Client: A tryptophan on a helix stands out among the many acidic residues of this site. The target is a DUF4176 domain-containing protein from Bacillota, and the binder is a nanobody, with each chain numbered sequentially rather than by an antibody scheme.

Target sequence: MIPLEMPSLLPLGSVVTLKEGSKRIMIIGRLQRDKQTGEWFDYAAVLWPEGLIRSDRVFLFNQEDIRLIHFIGLQDRYEFEFRSVLEEKWKELEQEDKQ

Starting nanobody: EVQLVESGGGVVQPGGSLRLSCAASGFTFGMYQVYWYRQAAGIERELIASINKFGKQKYVDSVKGRFTISRDNSENTMYLQMNSLRAEDTGLYYCARRHAFVPLSPSTSIEENMYWGQGTLVTVSS

This is the structural model for those sequences.
């Protein structure tokens, strides 16, 4: 569906396990920036089912880091419309070299 | 297993050039931003350059115009071309990649958030 210019990202609320870990995590953000390094990642997630209870633990990772998808989050018309915003952000990231 | 292996270090006179390489394995290299750090004796590691998955390069001021970071995703290798070397560039040079599973906490140090190579020594002396 989407050519190699932008990956097809999972919707918010999706629950996955990473290749580098064993815990389940729930996606809460997409195209997220690590403020320590400035690096952009496909996803931000929190532990499932704990969420952010008394913790600021947010995990950053990319599509290829996912080992198993346990649940795919809600995809309604608002989520599909928001994908246009993600596509525009992705294009901006690709074009930063021209500045 | 994520592995990063630096090479290309050596002894060079001021004004000289060296090209460092970082061979990567155990992950999809092209999907990650990768970094060069350096460390002089008794000092904390210093970020010197980075290149993101789109090829955008960033440098600290002390190396701008002298160093060039690049990547060859087909060879899973990052490079650092170092020109106009100065004595202050002497140190151990590391390549690095961000951990995917490290929490975003102000108390977490950069050293804890990265996969590191073993380093390659660069000595700039007369």
């Amino acid at each position: 569906m989407i050519p190699l210019e932008m990956p097809s990202l999972l919707p918010l609320g999706s629950v996955v396990t990473l290749k580098e870990g064993s815990k389940r995590i729930m996606i809460i953000g997409r195209l997220q920036r690590d403020k320590q390094t400035g690096e952009w990642f496909d996803y931000a997630a929190v532990l499932w089912p704990e969420g952010l209870i008394r913790s600021d633990r947010v995990f950053l990772f990319n599509q290829e880091d996912i080992r198993l998808i346990h649940f795919i989050g809600l995809q309604d018309r608002y989520e599909f419309e928001f994908r246009s915003v993600l596509e525009e952000k992705w294009k901006e990231l690709e074009q930063e070299d021209k500045q | 297993e994520v592995q990063l292996v630096e090479s290309g270090g050596g002894v060079v006179q001021p004004g000289g050039s060296l090209r460092l390489s970082c061979a990567a394995s155990g992950f999809t290299f092209g999907m990650y931003q990768v970094y060069w750090y350096r460390q002089a004796a008794g000092i904390e590691r210093e970020l010197i350059a980075s290149i993101n998955k789109f090829g955008k390069q960033k440098y600290v001021d002390s190396v701008k115009g002298r160093f060039t970071i690049s990547r060859d995703n087909s060879e899973n290798t990052m490079y650092l071309q170092m020109n106009s070397l100065r004595a202050e560039d002497t140190g151990l040079y590391y390549c690095a990649r961000r951990h995917a599973f490290v929490p975003l906490s102000p108390s977490t140090s950069i050293e804890e958030n990265m996969y590191w190579g073993q380093g390659t020594l660069v000595t700039v002396s007369s």

Consultant: All structures and changes in binding here come from computation, not experiment. Each variant is compared with the incumbent, the best design so far.

Client: What does Gln33Phe do in the binder's CDR1?

Consultant: It underperforms in silico. Gln33 lies against the target's Glu39 and shares a backbone hydrogen bond with it. The variant has no reliable pose, so I can only infer that a nonpolar ring suits this acidic neighbor poorly. Gln33 stays.

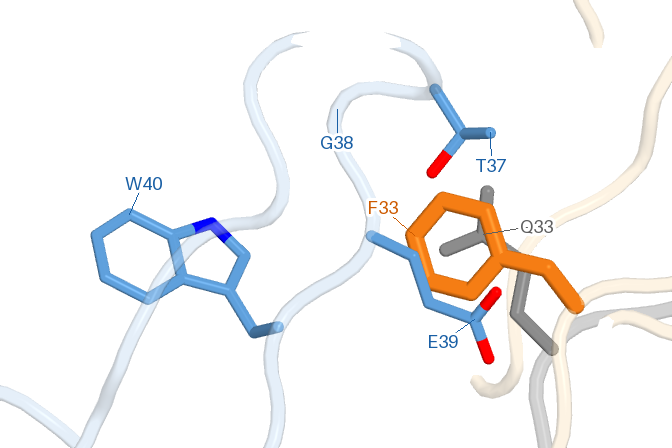
Gln33Phe is shown with the old side chain gray, the new one orange, and target residues Thr37, Gly38, Glu39 and Trp40 blue. Dashes in these pictures mark polar contacts in a single prediction; the text goes by what most predictions agree on, which may be fewer bonds.

Client: And Tyr115Leu, in CDR3?

Consultant: Predicted binding is about unchanged, so tyrosine remains. It rests on the target's Glu20 and hydrogen-bonds to it, whereas leucine finds no lasting partner. Hydrogen bonds to target Glu64 also disappear, but a new backbone bond between binder Ala100 and target Leu60 may help compensate.

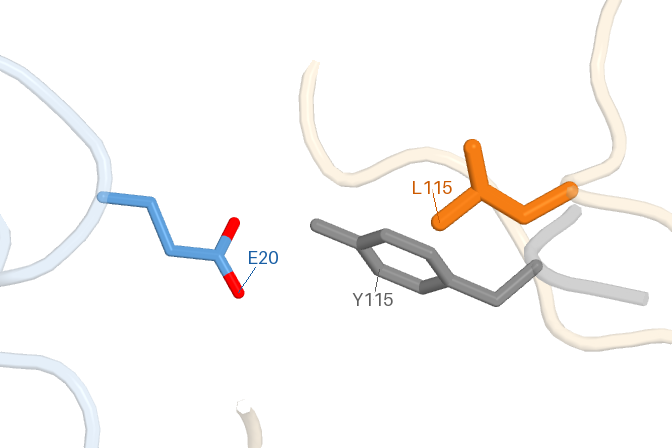
Tyr115Leu is shown beside the target's Glu20.

Client: How does Asn113Ser fare in the same loop?

Consultant: It is computed to be neutral and is not kept. Either side chain only grazes the target's Gln36, so there seems little to gain or lose.

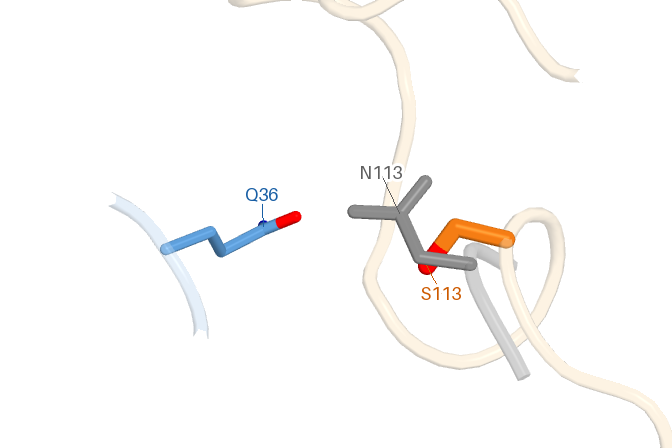
Asn113Ser appears with the target's Gln36.

Client: What about Met31Tyr in CDR1?

Consultant: That is a predicted gain, and it becomes the incumbent. Met31 offers a backbone hydrogen bond to the target's Asn62; tyrosine instead settles against target Leu4 and Glu64. Its broad, rigid ring probably covers this surface better than a flexible methionine.

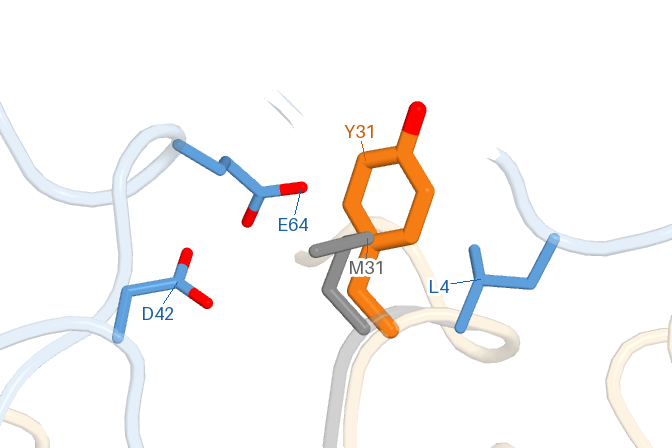
Met31Tyr is drawn with target residues Leu4, Asp42 and Glu64.

Client: What happens next door with Tyr32Glu?

Consultant: The predicted loss is large, and the replacement is dropped. Tyr32 leans on the target's Glu64 and hydrogen-bonds to it and to Asp65. The variant cannot be placed with confidence, but repulsion between glutamate and those acids is a plausible cause.

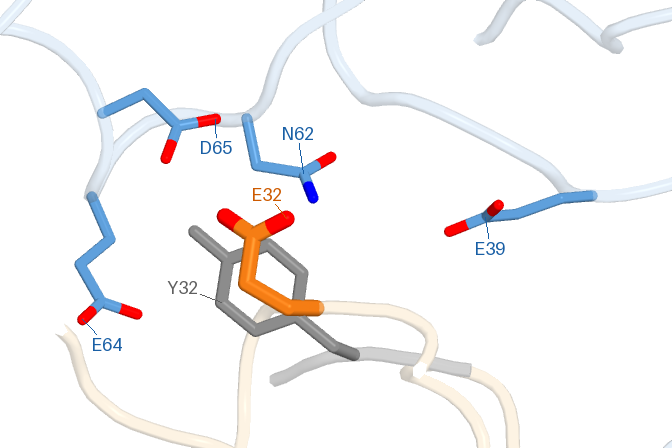
Tyr32Glu is shown with target residues Glu39, Asn62, Glu64 and Asp65.

Client: And Tyr32His?

Consultant: It is computed to be unfavorable, so Tyr32 stays. Histidine merely brushes the target's Glu39, Asn62, Glu64 and Asp65, without tyrosine's hydrogen bonds. Contacts shift elsewhere too, but the shorter ring likely lacks the necessary reach.

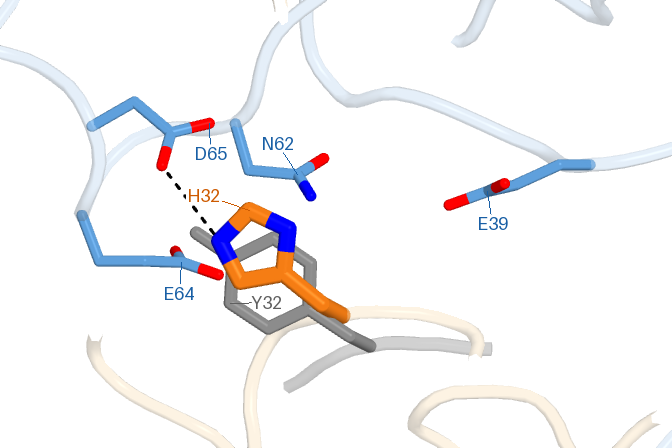
Tyr32His appears among target residues Glu39, Asn62, Glu64 and Asp65.

Client: What does Pro103Leu do in CDR3?

Consultant: It outperforms the incumbent in silico and is carried forward. Proline hardly reaches the target's Val58, while leucine sits against target Phe59, presumably burying more nonpolar surface. Other contacts come and go, including a new hydrogen bond from binder Tyr31 to the backbone of target Glu5, so the benefit may not be wholly local.

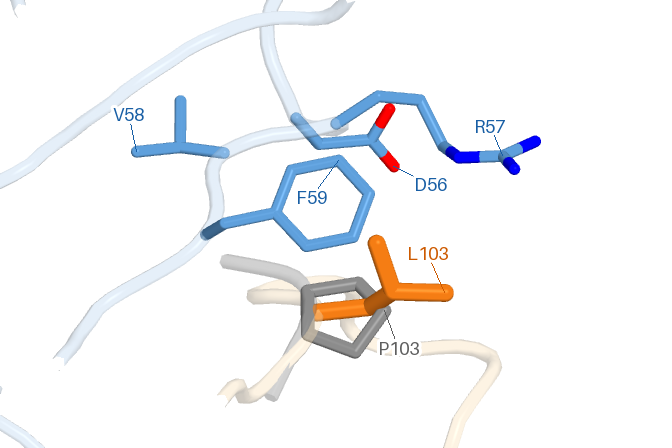
Pro103Leu is drawn with target residues Asp56, Arg57, Val58 and Phe59.

Client: Back in CDR1, how does Tyr31Leu compare?

Consultant: It underperforms badly in silico, and tyrosine is retained. Tyr31 now covers the target's Leu4 and Glu5, with hydrogen bonds to the Glu5 backbone and to Asn62. Leucine contacts target Glu64 instead, and binder Lys53 loses its hold on target Trp40. As with methionine, hydrophobicity alone seems no substitute for tyrosine's ring and hydroxyl.

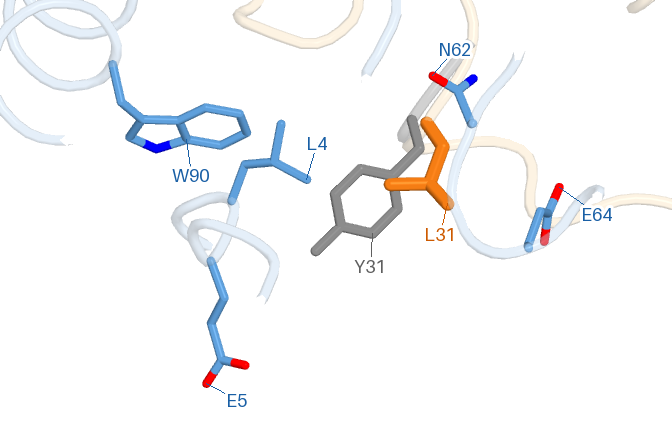
Tyr31Leu is shown with target residues Leu4, Glu5, Asn62, Glu64 and Trp90.

Client: What about Leu104Trp in CDR3?

Consultant: A predicted loss leaves the incumbent in place. Both residues pair their backbone with the target's Val58, but leucine rests on target Leu60 and tryptophan on Asp56. Trading a nonpolar partner for an acidic one may be the cost, despite a new salt bridge from binder Arg98 to target Glu39.

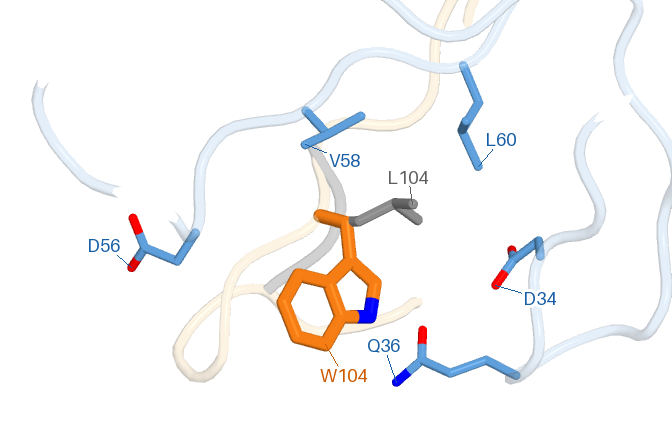
Leu104Trp appears with target residues including Asp56, Val58 and Leu60.

Client: And Arg97Gln, near the start of that loop?

Consultant: It is computed to be strongly unfavorable, so arginine stays. Arg97 forms a salt bridge with the target's Glu20, which neutral glutamine cannot reproduce. The missing charge is the likely reason, though the variant yields no dependable structure to inspect.

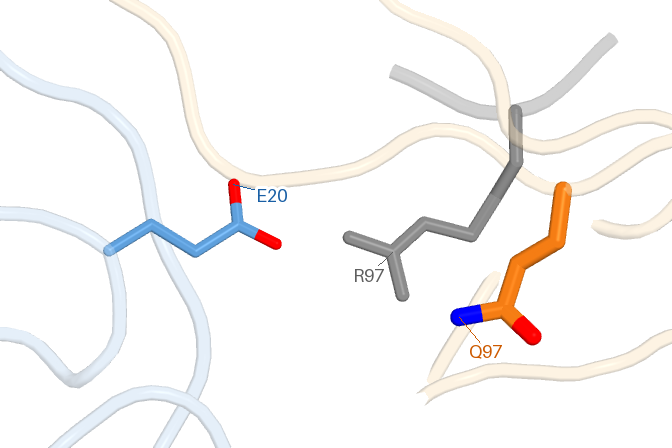
Arg97Gln is drawn beside the target's Glu20.

Client: What comes of Tyr32Phe in CDR1?

Consultant: It brings a large predicted loss and is set aside. Tyr32 nestles among the target's Asn62, Glu64 and Asp65, hydrogen-bonding to Asp65; with phenylalanine, no trustworthy pose emerges. Only the hydroxyl is removed, so alongside glutamate and histidine this suggests a need for a hydrogen-bond donor at tyrosine's full reach.

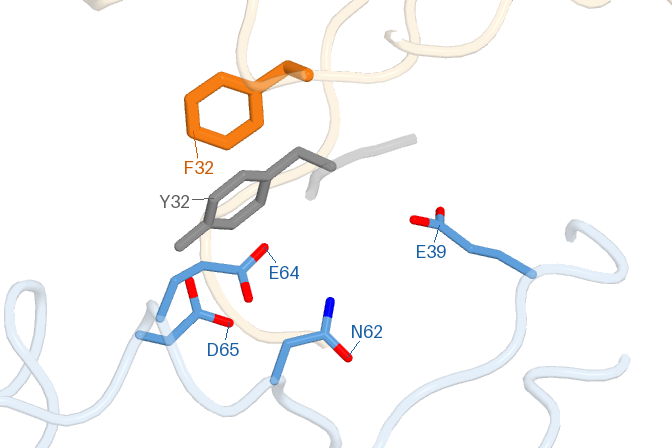
Tyr32Phe is shown among target residues Glu39, Asn62, Glu64 and Asp65.

Client: How does Gln57Ile fare in CDR2?

Consultant: It is computed to be favorable and joins the incumbent. Glutamine has no consistent target contact, and isoleucine only skims the target's Gln99. Binder Lys53 gains a hydrogen bond to target Asn62, but the local contacts do not explain the result.

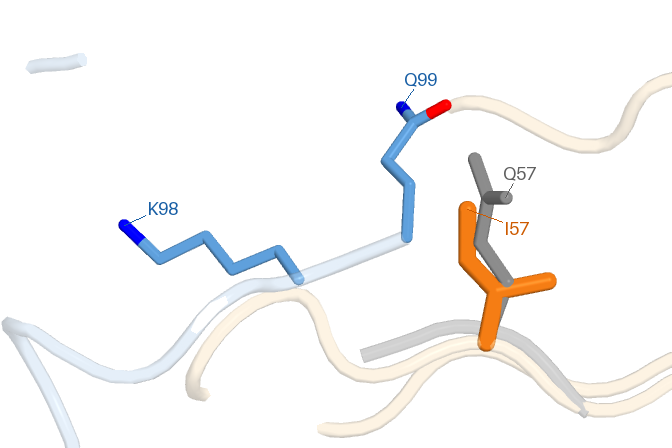
Gln57Ile appears with target residues Lys98 and Gln99.

Client: What does Leu104Trp do on this background?

Consultant: Here it ties in silico, and leucine remains. Leu104 now makes only glancing contact with the target's Arg57, as tryptophan does with Asp56 and Arg57. With no packing against target Leu60 to give up in this model, the replacement may have less to lose.

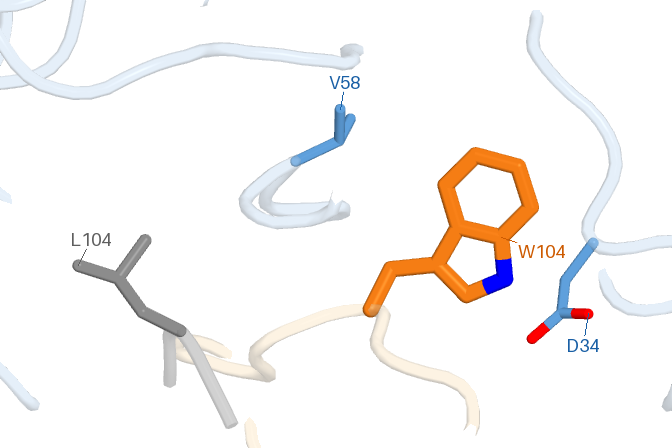
Leu104Trp is shown with target residues Asp34 and Val58, the old binder overlaid on the new pose.

Client: And Tyr115Leu on the present incumbent?

Consultant: This time it is a predicted loss, so Tyr115 stays. Leucine again gives up the hydrogen bond and packing with the target's Glu20. Binder His99 picks up a bond to that acid, but binder Tyr31 loses contact with target Pro7 and Trp90. The cost apparently depends on how the rest of the interface adjusts.

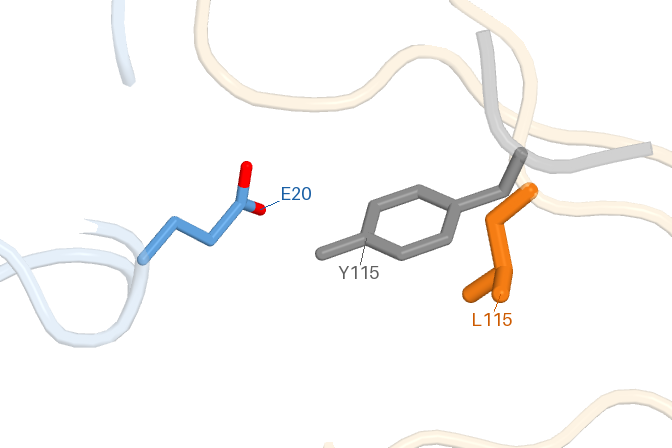
Tyr115Leu is drawn with the target's Glu20.

Client: What about Phe101Gly in CDR3?

Consultant: The variant outperforms in silico and takes over as incumbent. Phenylalanine lies against the target's Phe59, whereas glycine makes a backbone-to-backbone hydrogen bond with target Leu60. Losing the side chain may give the loop the room and flexibility to approach that strand.

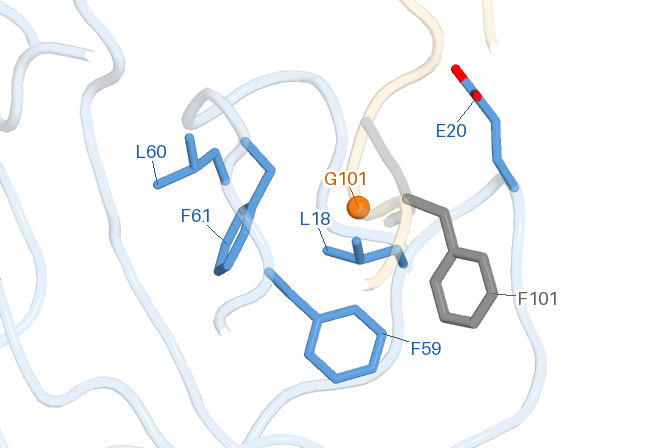
Phe101Gly appears with target residues Leu18, Glu20, Phe59, Leu60 and Phe61.

Client: How does Tyr115Phe compare?

Consultant: There is no clear predicted change, and it is not adopted. Phenylalanine still rests on the target's Glu20 but cannot hydrogen-bond to it. The hydroxyl therefore looks dispensable, while the mixed leucine results suggest the ring matters in some backgrounds.

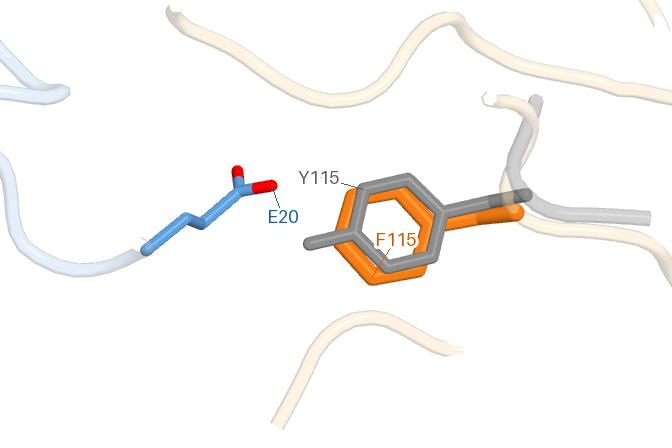
Tyr115Phe is shown beside the target's Glu20.

Client: What does Asn52Tyr do in CDR2?

Consultant: It underperforms by a wide margin in silico, so asparagine stays. Asn52 hydrogen-bonds to the backbone of the target's Gly38. Tyrosine bonds to the target's Thr37 backbone instead and presses on Gly38 and Glu39, while binder Tyr31 loses target Pro7 and Trp90, and binder Tyr32 loses its packing on target Glu64. The added bulk may push CDR1 out of position.

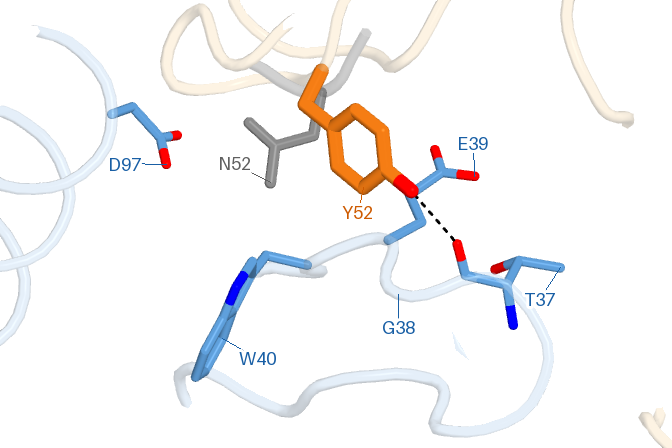
Asn52Tyr is drawn with target residues Thr37, Gly38, Glu39, Trp40 and Asp97.

Client: Which design is best overall?

Consultant: The one combining Met31Tyr, Pro103Leu, Gln57Ile and Phe101Gly. It far outperforms the start in silico, and its interface is modelled with confidence.

Its sequence is: EVQLVESGGGVVQPGGSLRLSCAASGFTFGYYQVYWYRQAAGIERELIASINKFGKIKYVDSVKGRFTISRDNSENTMYLQMNSLRAEDTGLYYCARRHAGVLLSPSTSIEENMYWGQGTLVTVSS

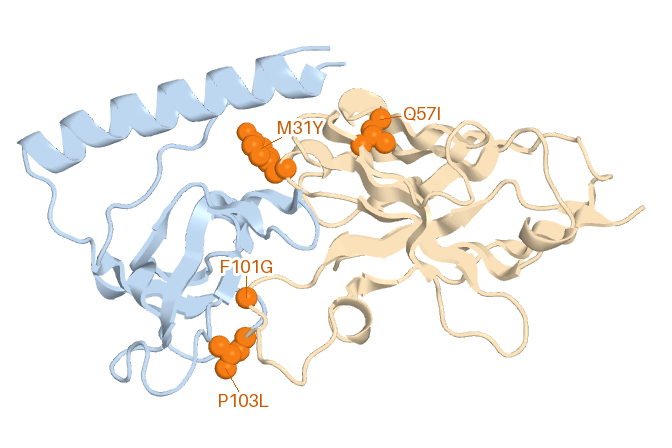
The whole final complex is shown with the target pale blue, the binder pale orange, and side chains that differ from the start as orange spheres.

Client: So what does this target want from a binder?

Consultant: In CDR1, the predictions favor tyrosine at both 31 and 32. The first spreads over the target's Leu4, Glu5, Pro7 and Trp90, and the second hydrogen-bonds to its Asp65. Along the target's Thr37 to Glu39, they favor the modest polar side chains of binder Gln33 and Asn52, which bond to the backbone.

Positive charge appears to suit the acidic surface, most clearly with binder Arg97 opposite target Glu20. Binder Lys53 and Arg98 also form modelled salt bridges to target Asp42 and Asp34, respectively, and binder Phe54 sits against target Trp40, Trp90 and Leu93, though no variant tests those positions.

In CDR3, the predictions favor glycine at 101 for backbone pairing and leucine at 103 against target Phe59. Leucine suffices at 104, and either tyrosine or phenylalanine serves at 115. Isoleucine is preferred at 57 in CDR2, for unclear reasons. On the binder, they argue against aromatic bulk at 33 or 52, leucine at 31, losing the charge at 97, and an acid, a shorter ring or a missing hydroxyl at 32.